Substitutions in a Minibinder Against a Roadblock/LAMTOR2 Domain Protein

The target is a Roadblock/LAMTOR2 domain-containing protein from Micromonosporaceae.

Target sequence: MIDNRGAAVEPLPRRERSARFDGPPASAHRESLAGPDTDHAVRTQLAGLRHALPGVRGCVVAGVDGLLISHDLTGDPEPHDLAALAATTFGLGRQAGLALRHGPFRESTVHSHRGYFAVYAVSETVLLAVLGDDGLNVARLHLEARPLANRLADLLHVRTA

Starting binder, a minibinder of 84 residues: HETQIEIQIRLAQDAVRRVAPEEKWVLRDMKKIKKAFKAGDDKKTLRLILRLQKKAKRRGASKDVQSLIKVLILTMRIHIALHS

Predicted structure:
């Protein structure tokens, strides 16, 4: 009930992974991340998808709340924007699964005129979103993305979906 | 039986406590948003979320906080479309 005007000492933005968080990533689980080593491992896994599969522009890992955990994107869209869009897609997919009694959300792929936007559940709280060109081989994407999601769950210490 | 917007508000509040605990004004505004939703006033709920977005931009809130608000906006627009 306190008036929350006491935001005096603000954590420094460039120290998002600093001692204030004891090594961030605030992301899915502050306590489950080992800081820079885990972030590097996650980023390496994401880059691996882009290198293995022509047409992948990049991807993000985010909480279902919309918090960006990690990414392999350059240029547009800004990674936080993609994370928010992906979290919304996850939520809609979850609603659809509940309404139709299909169970938990697994994945959704949007094929538009000039590209693909795919969202995969990593866990109940974490997602992987992939942005691809219109030439992307979607069947291969699914084959590559599902094992990637499992590896991300292991790296982030979350239970797979 | 919790709606997706109710879930998303709770997730956003939890996330603010983790990544921007000093931004208590965000939590206060999210509480007002939840209250408007529980009162059944969907138009007010969306209006308050949009006001929160403008305030967050003006105050230079982090991209993390802005992302949380974007998810609330999109989730509430979907809710209104499904229930209008």
């Amino acid at each position: 009930m306190i008036d929350n005007r006491g935001a005096a000492v603000e954590p420094l933005p460039r120290r998002e992974r600093s001692a204030r968080f004891d090594g961030p990533p605030a992301s899915a689980h502050r306590e489950s991340l080992a800081g820079p080593d885990t972030d590097h491992a996650v980023r390496t896994q994401l880059a691996g998808l882009r290198h293995a599969l022509p047409g992948v522009r990049g991807c993000v890992v985010a909480g279902v709340d919309g918090l960006l955990i990690s990414h392999d994107l350059t240029g547009d869209p800004e990674p936080h924007d993609l994370a928010a869009l992906a979290a919304t897609t996850f939520g809609l997919g979850r609603q659809a699964g509940l309404a139709l009694r299909h169970g938990p959300f697994r994945e959704s792929t949007v094929h538009s005129h000039r590209g693909y936007f795919a969202v995969y559940a990593v866990s109940e709280t974490v997602l992987l979103a992939v942005l691809g060109d219109d030439g992307l081989n979607v069947a291969r994407l699914h084959l590559e993305a599902r094992p990637l999601a499992n590896r991300l769950a292991d790296l982030l210490h979350v239970r797979t979906a | 039986h919790e709606t997706q917007i109710e879930i998303q508000i709770r997730l956003a509040q939890d996330a603010v406590r983790r990544v921007a605990p000093e931004e208590k004004w965000v939590l206060r505004d999210m509480k007002k948003i939840k209250k408007a939703f529980k009162a059944g006033d969907d138009k007010k709920t969306l209006r308050l979320i949009l006001r929160l977005q403008k305030k967050a931009k003006r105050r230079g809130a982090s991209k993390d906080v802005q992302s949380l608000i974007k998810v609330l906006i999109l989730t509430m627009r979907i809710h209104i479309a499904l229930h209008s």

Every structure and every outcome described here is a computer model's view of the interface, not something measured in a laboratory.

The first mutant carried aspartate in place of Glu23, a loop residue of the binder with no steady contact to the target. The baseline for comparison was the starting design. Computed binding was essentially unchanged, and the baseline stayed as it was. Asp23 had no steady contact either, although the modelled pose shifted somewhat. Both side chains are acidic and differ only by one methylene group, so a neutral result is unsurprising at a position that does not engage the target.

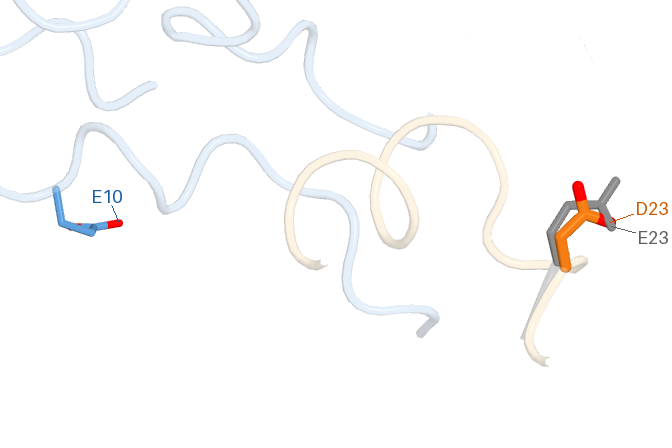
Aspartate in place of the binder's Glu23, with the old side chain in gray, the new one in orange and the target's Glu10 in blue. The close-ups each come from a single predicted structure, whose polar contacts are dashed; the discussion ignores those that don't recur across predictions.

The next mutant combined two substitutions, lysine in place of Gln4 and histidine in place of Arg28. Gln4, on the binder's first helix, packed against Gly91 and Gln95 of the target and hydrogen-bonded to the target's Arg94. Arg28, on the second helix, had no steady contact. The pair was predicted to impair binding, so neither substitution was kept. Lys4 still packed against Gly91 and Gln95, but the hydrogen bond to Arg94 was gone, as were a few contacts elsewhere, among them the salt bridge from the binder's Lys63 to the target's Glu78. A likely factor is that lysine and Arg94 are both positively charged and repel each other, though the two substitutions were never separated.

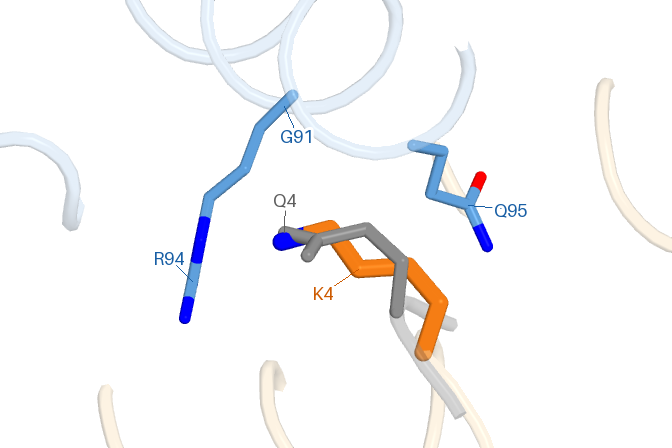
Lysine in place of the binder's Gln4, shown with Gly91, Arg94 and Gln95 of the target.

Attention then moved along the first helix to Ala15, which packed against Asp65 and Leu67 in a loop of the target. The mutant had leucine in place of Ala15. It underperformed the baseline in silico by a wide margin and was set aside. Leu15 kept its contact with Leu67 but not the one with Asp65, and the binder's Leu68, a neighbor in the interface, lost its packing on both of those target residues. The larger side chain probably needed more room than this spot offers, at the expense of contacts around it.

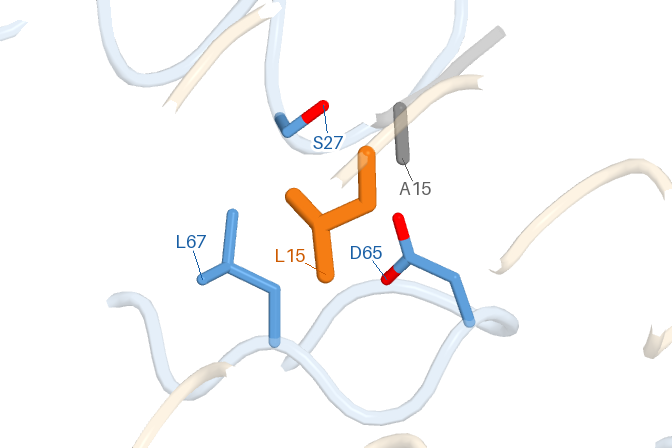
Leucine in place of the binder's Ala15, shown with Ser27, Asp65 and Leu67 of the target.

Position 4 came up again, this time with glutamate in place of Gln4. The baseline still had the original glutamine there, packed on Gly91 and Gln95 and hydrogen-bonded to Arg94. This mutant was predicted to improve binding, and it became the new baseline. Glu4 kept the packing, formed a salt bridge with Arg94 and added a hydrogen bond to Gln95. Nearby, the binder's His1 gained a hydrogen bond to Gln95 and Ile7 came to pack on Arg94, while Val71 lost its contact with Ala87. The probable reason is charge: an acid attracts Arg94, whereas glutamine can offer it only a neutral partner.

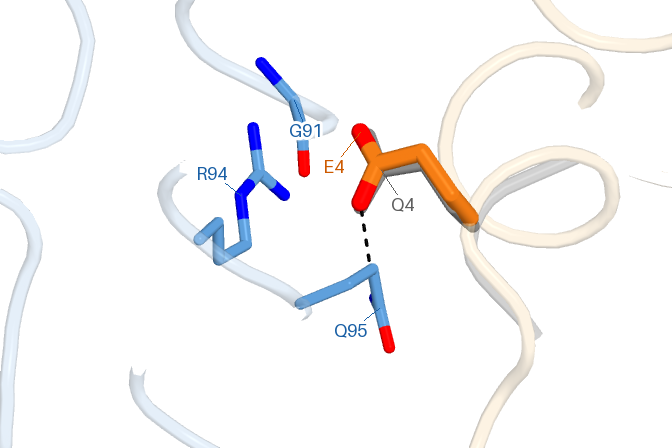
Glutamate in place of the binder's Gln4, shown with Gly91, Arg94 and Gln95 of the target.

With Glu4 in place, the next mutant had proline in place of Ile78, near the end of the binder's fourth helix. Ile78 made only marginal contact with Thr88 and Leu92 of the target. The substitution was expected to reduce affinity, and the baseline was retained. Pro78 had no steady contact at all. Losing such slight contacts may not be the whole story, since proline fits poorly within a helix and could have disturbed the segment that carries it.

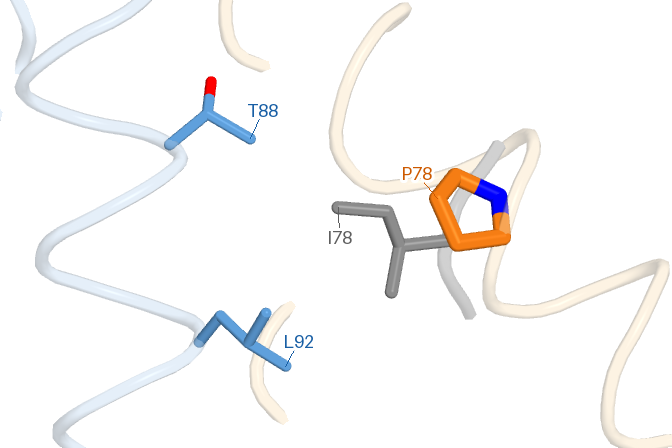
Proline in place of the binder's Ile78, shown with Thr88 and Leu92 of the target.

Aspartate in place of Glu23 was then tried a second time, now alongside Glu4. The loop residue still had no steady contact with the target. Again the mutant was predicted to bind about as well as the baseline, which did not change. Asp23 made no steady contact, and the pose shifted. The repeat suggests that position 23 is just as indifferent to this small change with an acid at position 4 as it was without one.

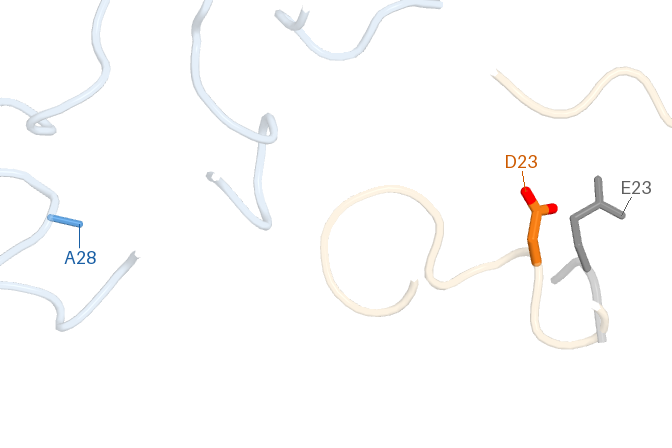
Aspartate in place of the binder's Glu23 in the Glu4 background, shown with Ala28 of the target.

Another mutant reversed a charge near the start of the chain, with arginine in place of Glu2. This loop residue only brushed against the target's Gln95. No real change in affinity was expected, and the substitution was not carried forward. Arg2 touched Gln95 just as lightly, and the pose shifted enough for His1 to lose its hydrogen bond to the same residue. With so little contact before or after, the charge at position 2 seems to have had little to act on.

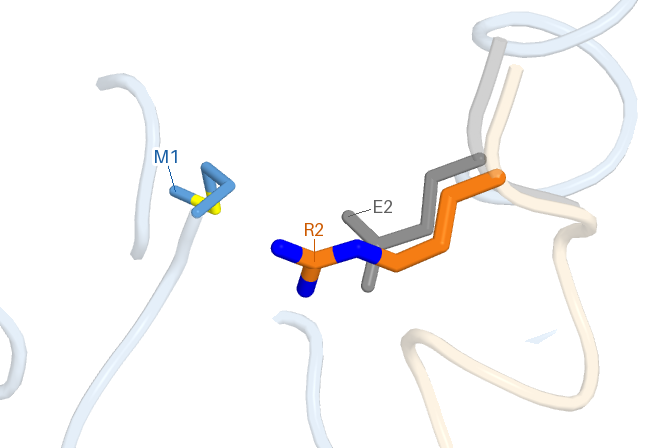
Arginine in place of the binder's Glu2, shown with Met1 of the target.

The following mutant had methionine in place of Ser67, on the fourth helix. The serine side chain hydrogen-bonded to the backbone of Gly66 and His80 in the target. Computed binding went down, and serine was kept. Met67 packed on His80 but lost both hydrogen bonds. Although Val19 gained packing on the target's Leu67, the binder also gave up the salt bridge from Lys63 to Glu78, the hydrogen bond from His1 to Gln95 and the packing of Ala15 on Leu67. Methionine has no hydroxyl group, so it could not replace the polar contacts that serine had supplied.

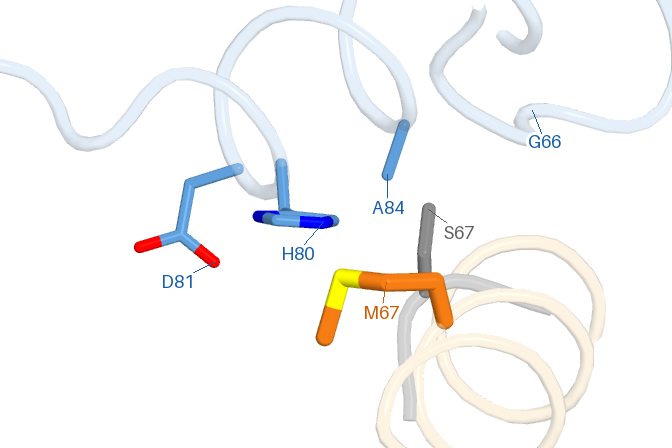
Methionine in place of the binder's Ser67, shown with Gly66, His80, Asp81 and Ala84 of the target.

One turn further along the same helix, tryptophan was put in place of Val71, which packed on the target's Ala84. This mutant was predicted to impair binding severely, and valine remained in the baseline. The model could not settle on a reliable placement for the binder, so no new contacts can be described with any trust. Tryptophan is far bulkier than valine, and a plausible reading is that the space facing Ala84 could not take it.

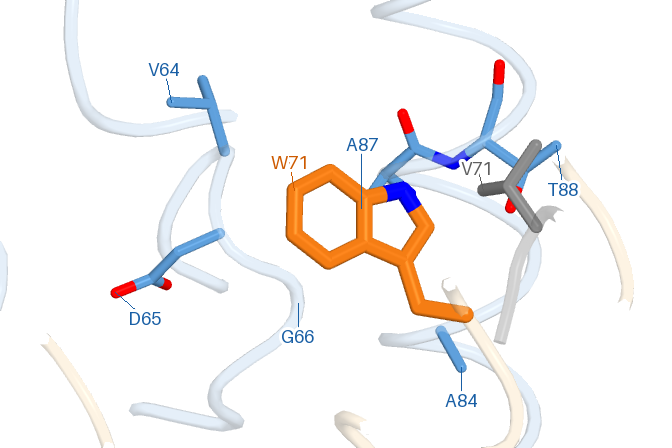
Tryptophan in place of the binder's Val71, shown with Val64, Asp65, Gly66, Ala84, Ala87 and Thr88 of the target.

Back in the loop after the first helix, the next mutant had glycine in place of Glu22. The glutamate had no steady contact with the target. In silico the mutant matched the baseline, which was left as it was. Gly22 made no steady contact either. Removing the whole charged side chain cost nothing noticeable, in keeping with a position that lies outside the working interface.

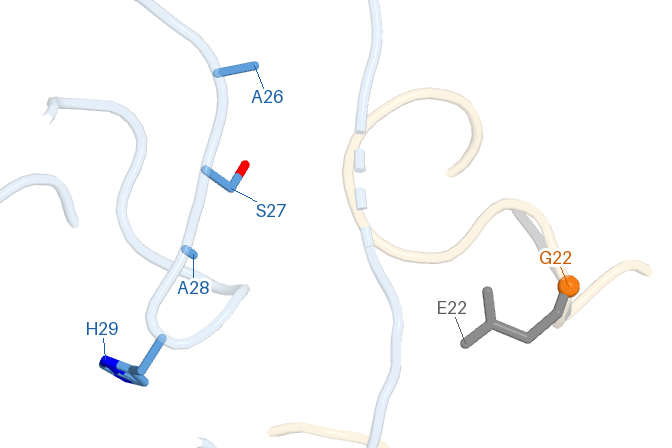
Glycine in place of the binder's Glu22, shown with Ala26, Ser27, Ala28 and His29 of the target.

Isoleucine was next placed at position 68, in place of a leucine on the fourth helix that packed on Asp65 and Leu67 of the target. Computed binding held level, and leucine was retained. Ile68 kept Leu67 but not Asp65. Around it, Ala15 took up packing on Asp65, Val19 on Leu67 and Val71 on Ala87, while His1 lost its hydrogen bond to Gln95. The two side chains are equally large and equally greasy, which may be why the interface could rearrange at no overall cost.

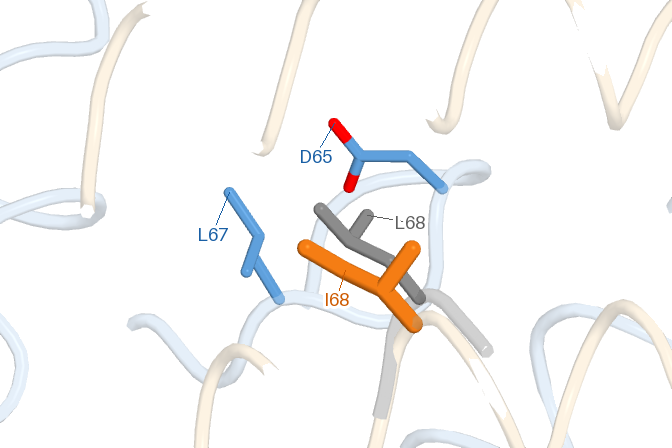
Isoleucine in place of the binder's Leu68, shown with Asp65 and Leu67 of the target.

Lys70, also on the fourth helix, formed a salt bridge with the target's Asp81. The mutant had glutamate in its place. It was predicted to be far weaker than the baseline and was not adopted. Glu70 merely grazed Ala84, the salt bridge was gone, and the hydrogen bond from His1 to Gln95 was lost as well. Like charges repel, so an acid facing Asp81 probably turned an attraction into a penalty.

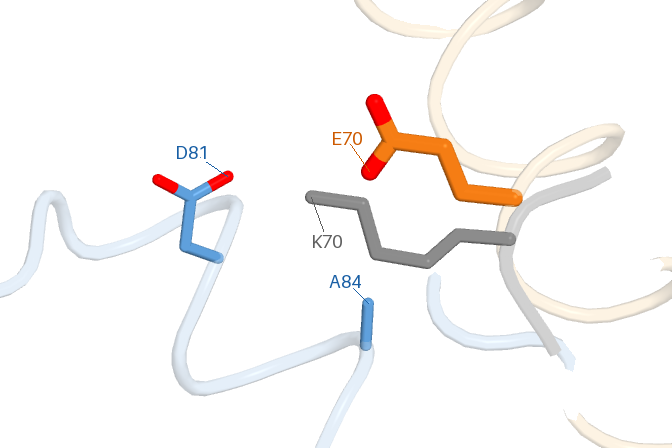
Glutamate in place of the binder's Lys70, shown with Asp81 and Ala84 of the target.

Lys63, at the start of the same helix, made a salt bridge with the target's Glu78 and packed on Glu78 and His80. The mutant had asparagine in place of this lysine. Its predicted affinity was about equal to the baseline's, and lysine stayed. Asn63 still packed on His80 but, being uncharged, could not form the salt bridge. The contacts do not show what made up for the loss, though the pose did shift.

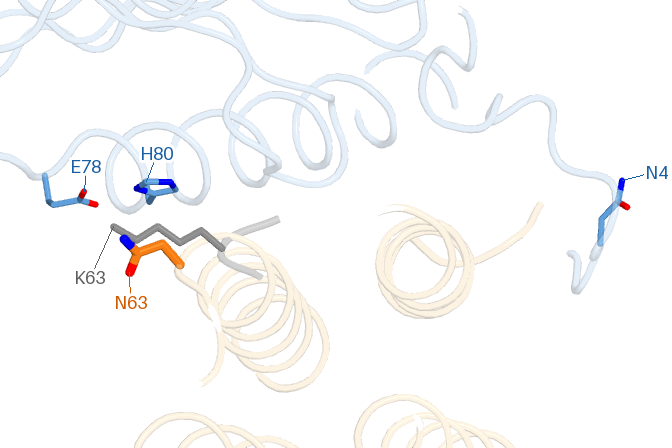
Asparagine in place of the binder's Lys63, shown with Asn4, Glu78 and His80 of the target.

Position 15 was revisited with valine in place of Ala15, a smaller step up in size than leucine. In the current baseline the alanine packed on the target's Leu67. The mutant again fell far short of the baseline in predicted binding, and alanine was kept. Val15 touched both Asp65 and Leu67, and the binder's Asp64 gained a hydrogen bond to His80, yet Arg18 lost its salt bridge with Asp65 and Leu68 no longer packed on Leu67. As with leucine, the added bulk seems to have displaced neighbors that mattered more than its own contacts.

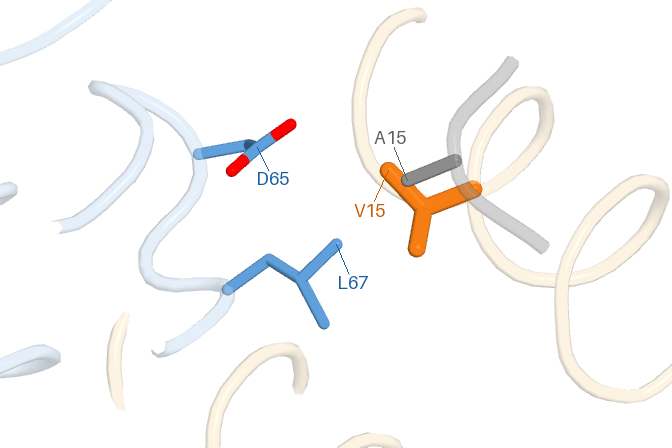
Valine in place of the binder's Ala15, shown with Asp65 and Leu67 of the target.

A further mutant joined two substitutions, isoleucine in place of Val19 and tyrosine in place of Leu74. Val19, on the first helix, only skimmed the target's Leu67, while Leu74, on the fourth, packed on Thr88. Together they were predicted to improve binding, and both entered the baseline. Ile19 now packed properly on Leu67, Tyr74 reached Ala84 and Leu85 as well as Thr88, and Asp64 gained a hydrogen bond to His80. Both new side chains are larger and may simply cover more of the target, but the pair was not split, so the gain cannot be assigned to either one.

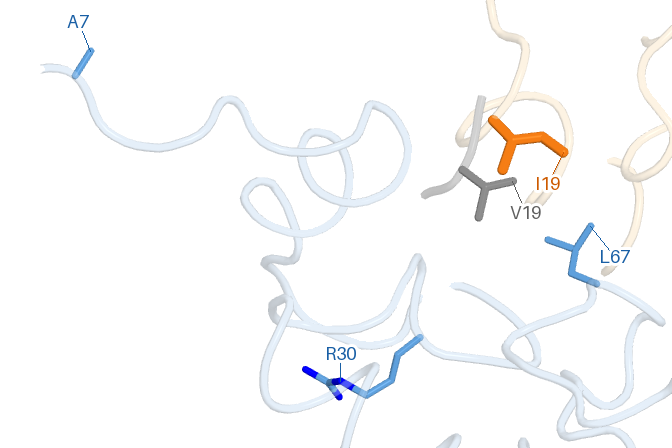
Isoleucine in place of the binder's Val19, from the mutant that also had tyrosine in place of Leu74, shown with Ala7, Arg30 and Leu67 of the target.

That mutant was the best design overall. It combines Glu4, Ile19 and Tyr74, and its predicted binding is far better than that of the starting design.

Final binder: HETEIEIQIRLAQDAVRRIAPEEKWVLRDMKKIKKAFKAGDDKKTLRLILRLQKKAKRRGASKDVQSLIKVLIYTMRIHIALHS

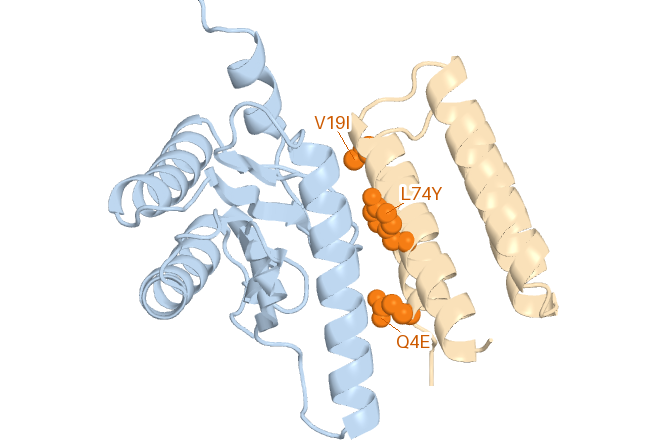
The whole final complex, with the target in pale blue, the binder in pale orange and the side chains that differ from the start as orange spheres.

Taken together, the predictions favor a binder that presents two helices to this target and matches each position to what it faces. Position 4 looks best with an acid, which can pair with Arg94 beside Gly91 and Gln95; lysine there was part of a losing pair. Position 70 calls for a positive charge opposite Asp81, and an acid should be avoided. Position 67 suits a small polar residue such as serine, able to hydrogen-bond to the backbone of Gly66.

The greasy positions differ in how much bulk they accept. Position 15, against Leu67, should stay as small as alanine, since both valine and leucine did badly. Position 71, near Ala84, suits valine and not tryptophan. Position 68 accepts either leucine or isoleucine against Leu67. Larger side chains at positions 19 and 74 came with a gain, but only as a pair, so their separate worth remains open.

Not every contact carries equal weight. The salt bridge from Lys63 to Glu78 could be lost without a predicted cost, and the changes tried at positions 2, 22 and 23, which touch the target lightly or not at all, made no clear difference. Proline at position 78 is best avoided, even though that residue barely meets the target. Gln8, which hydrogen-bonds to the backbone of Val64, and Leu11, which packs on Asp65, remain in the final interface but were never varied, so how much they matter is unknown.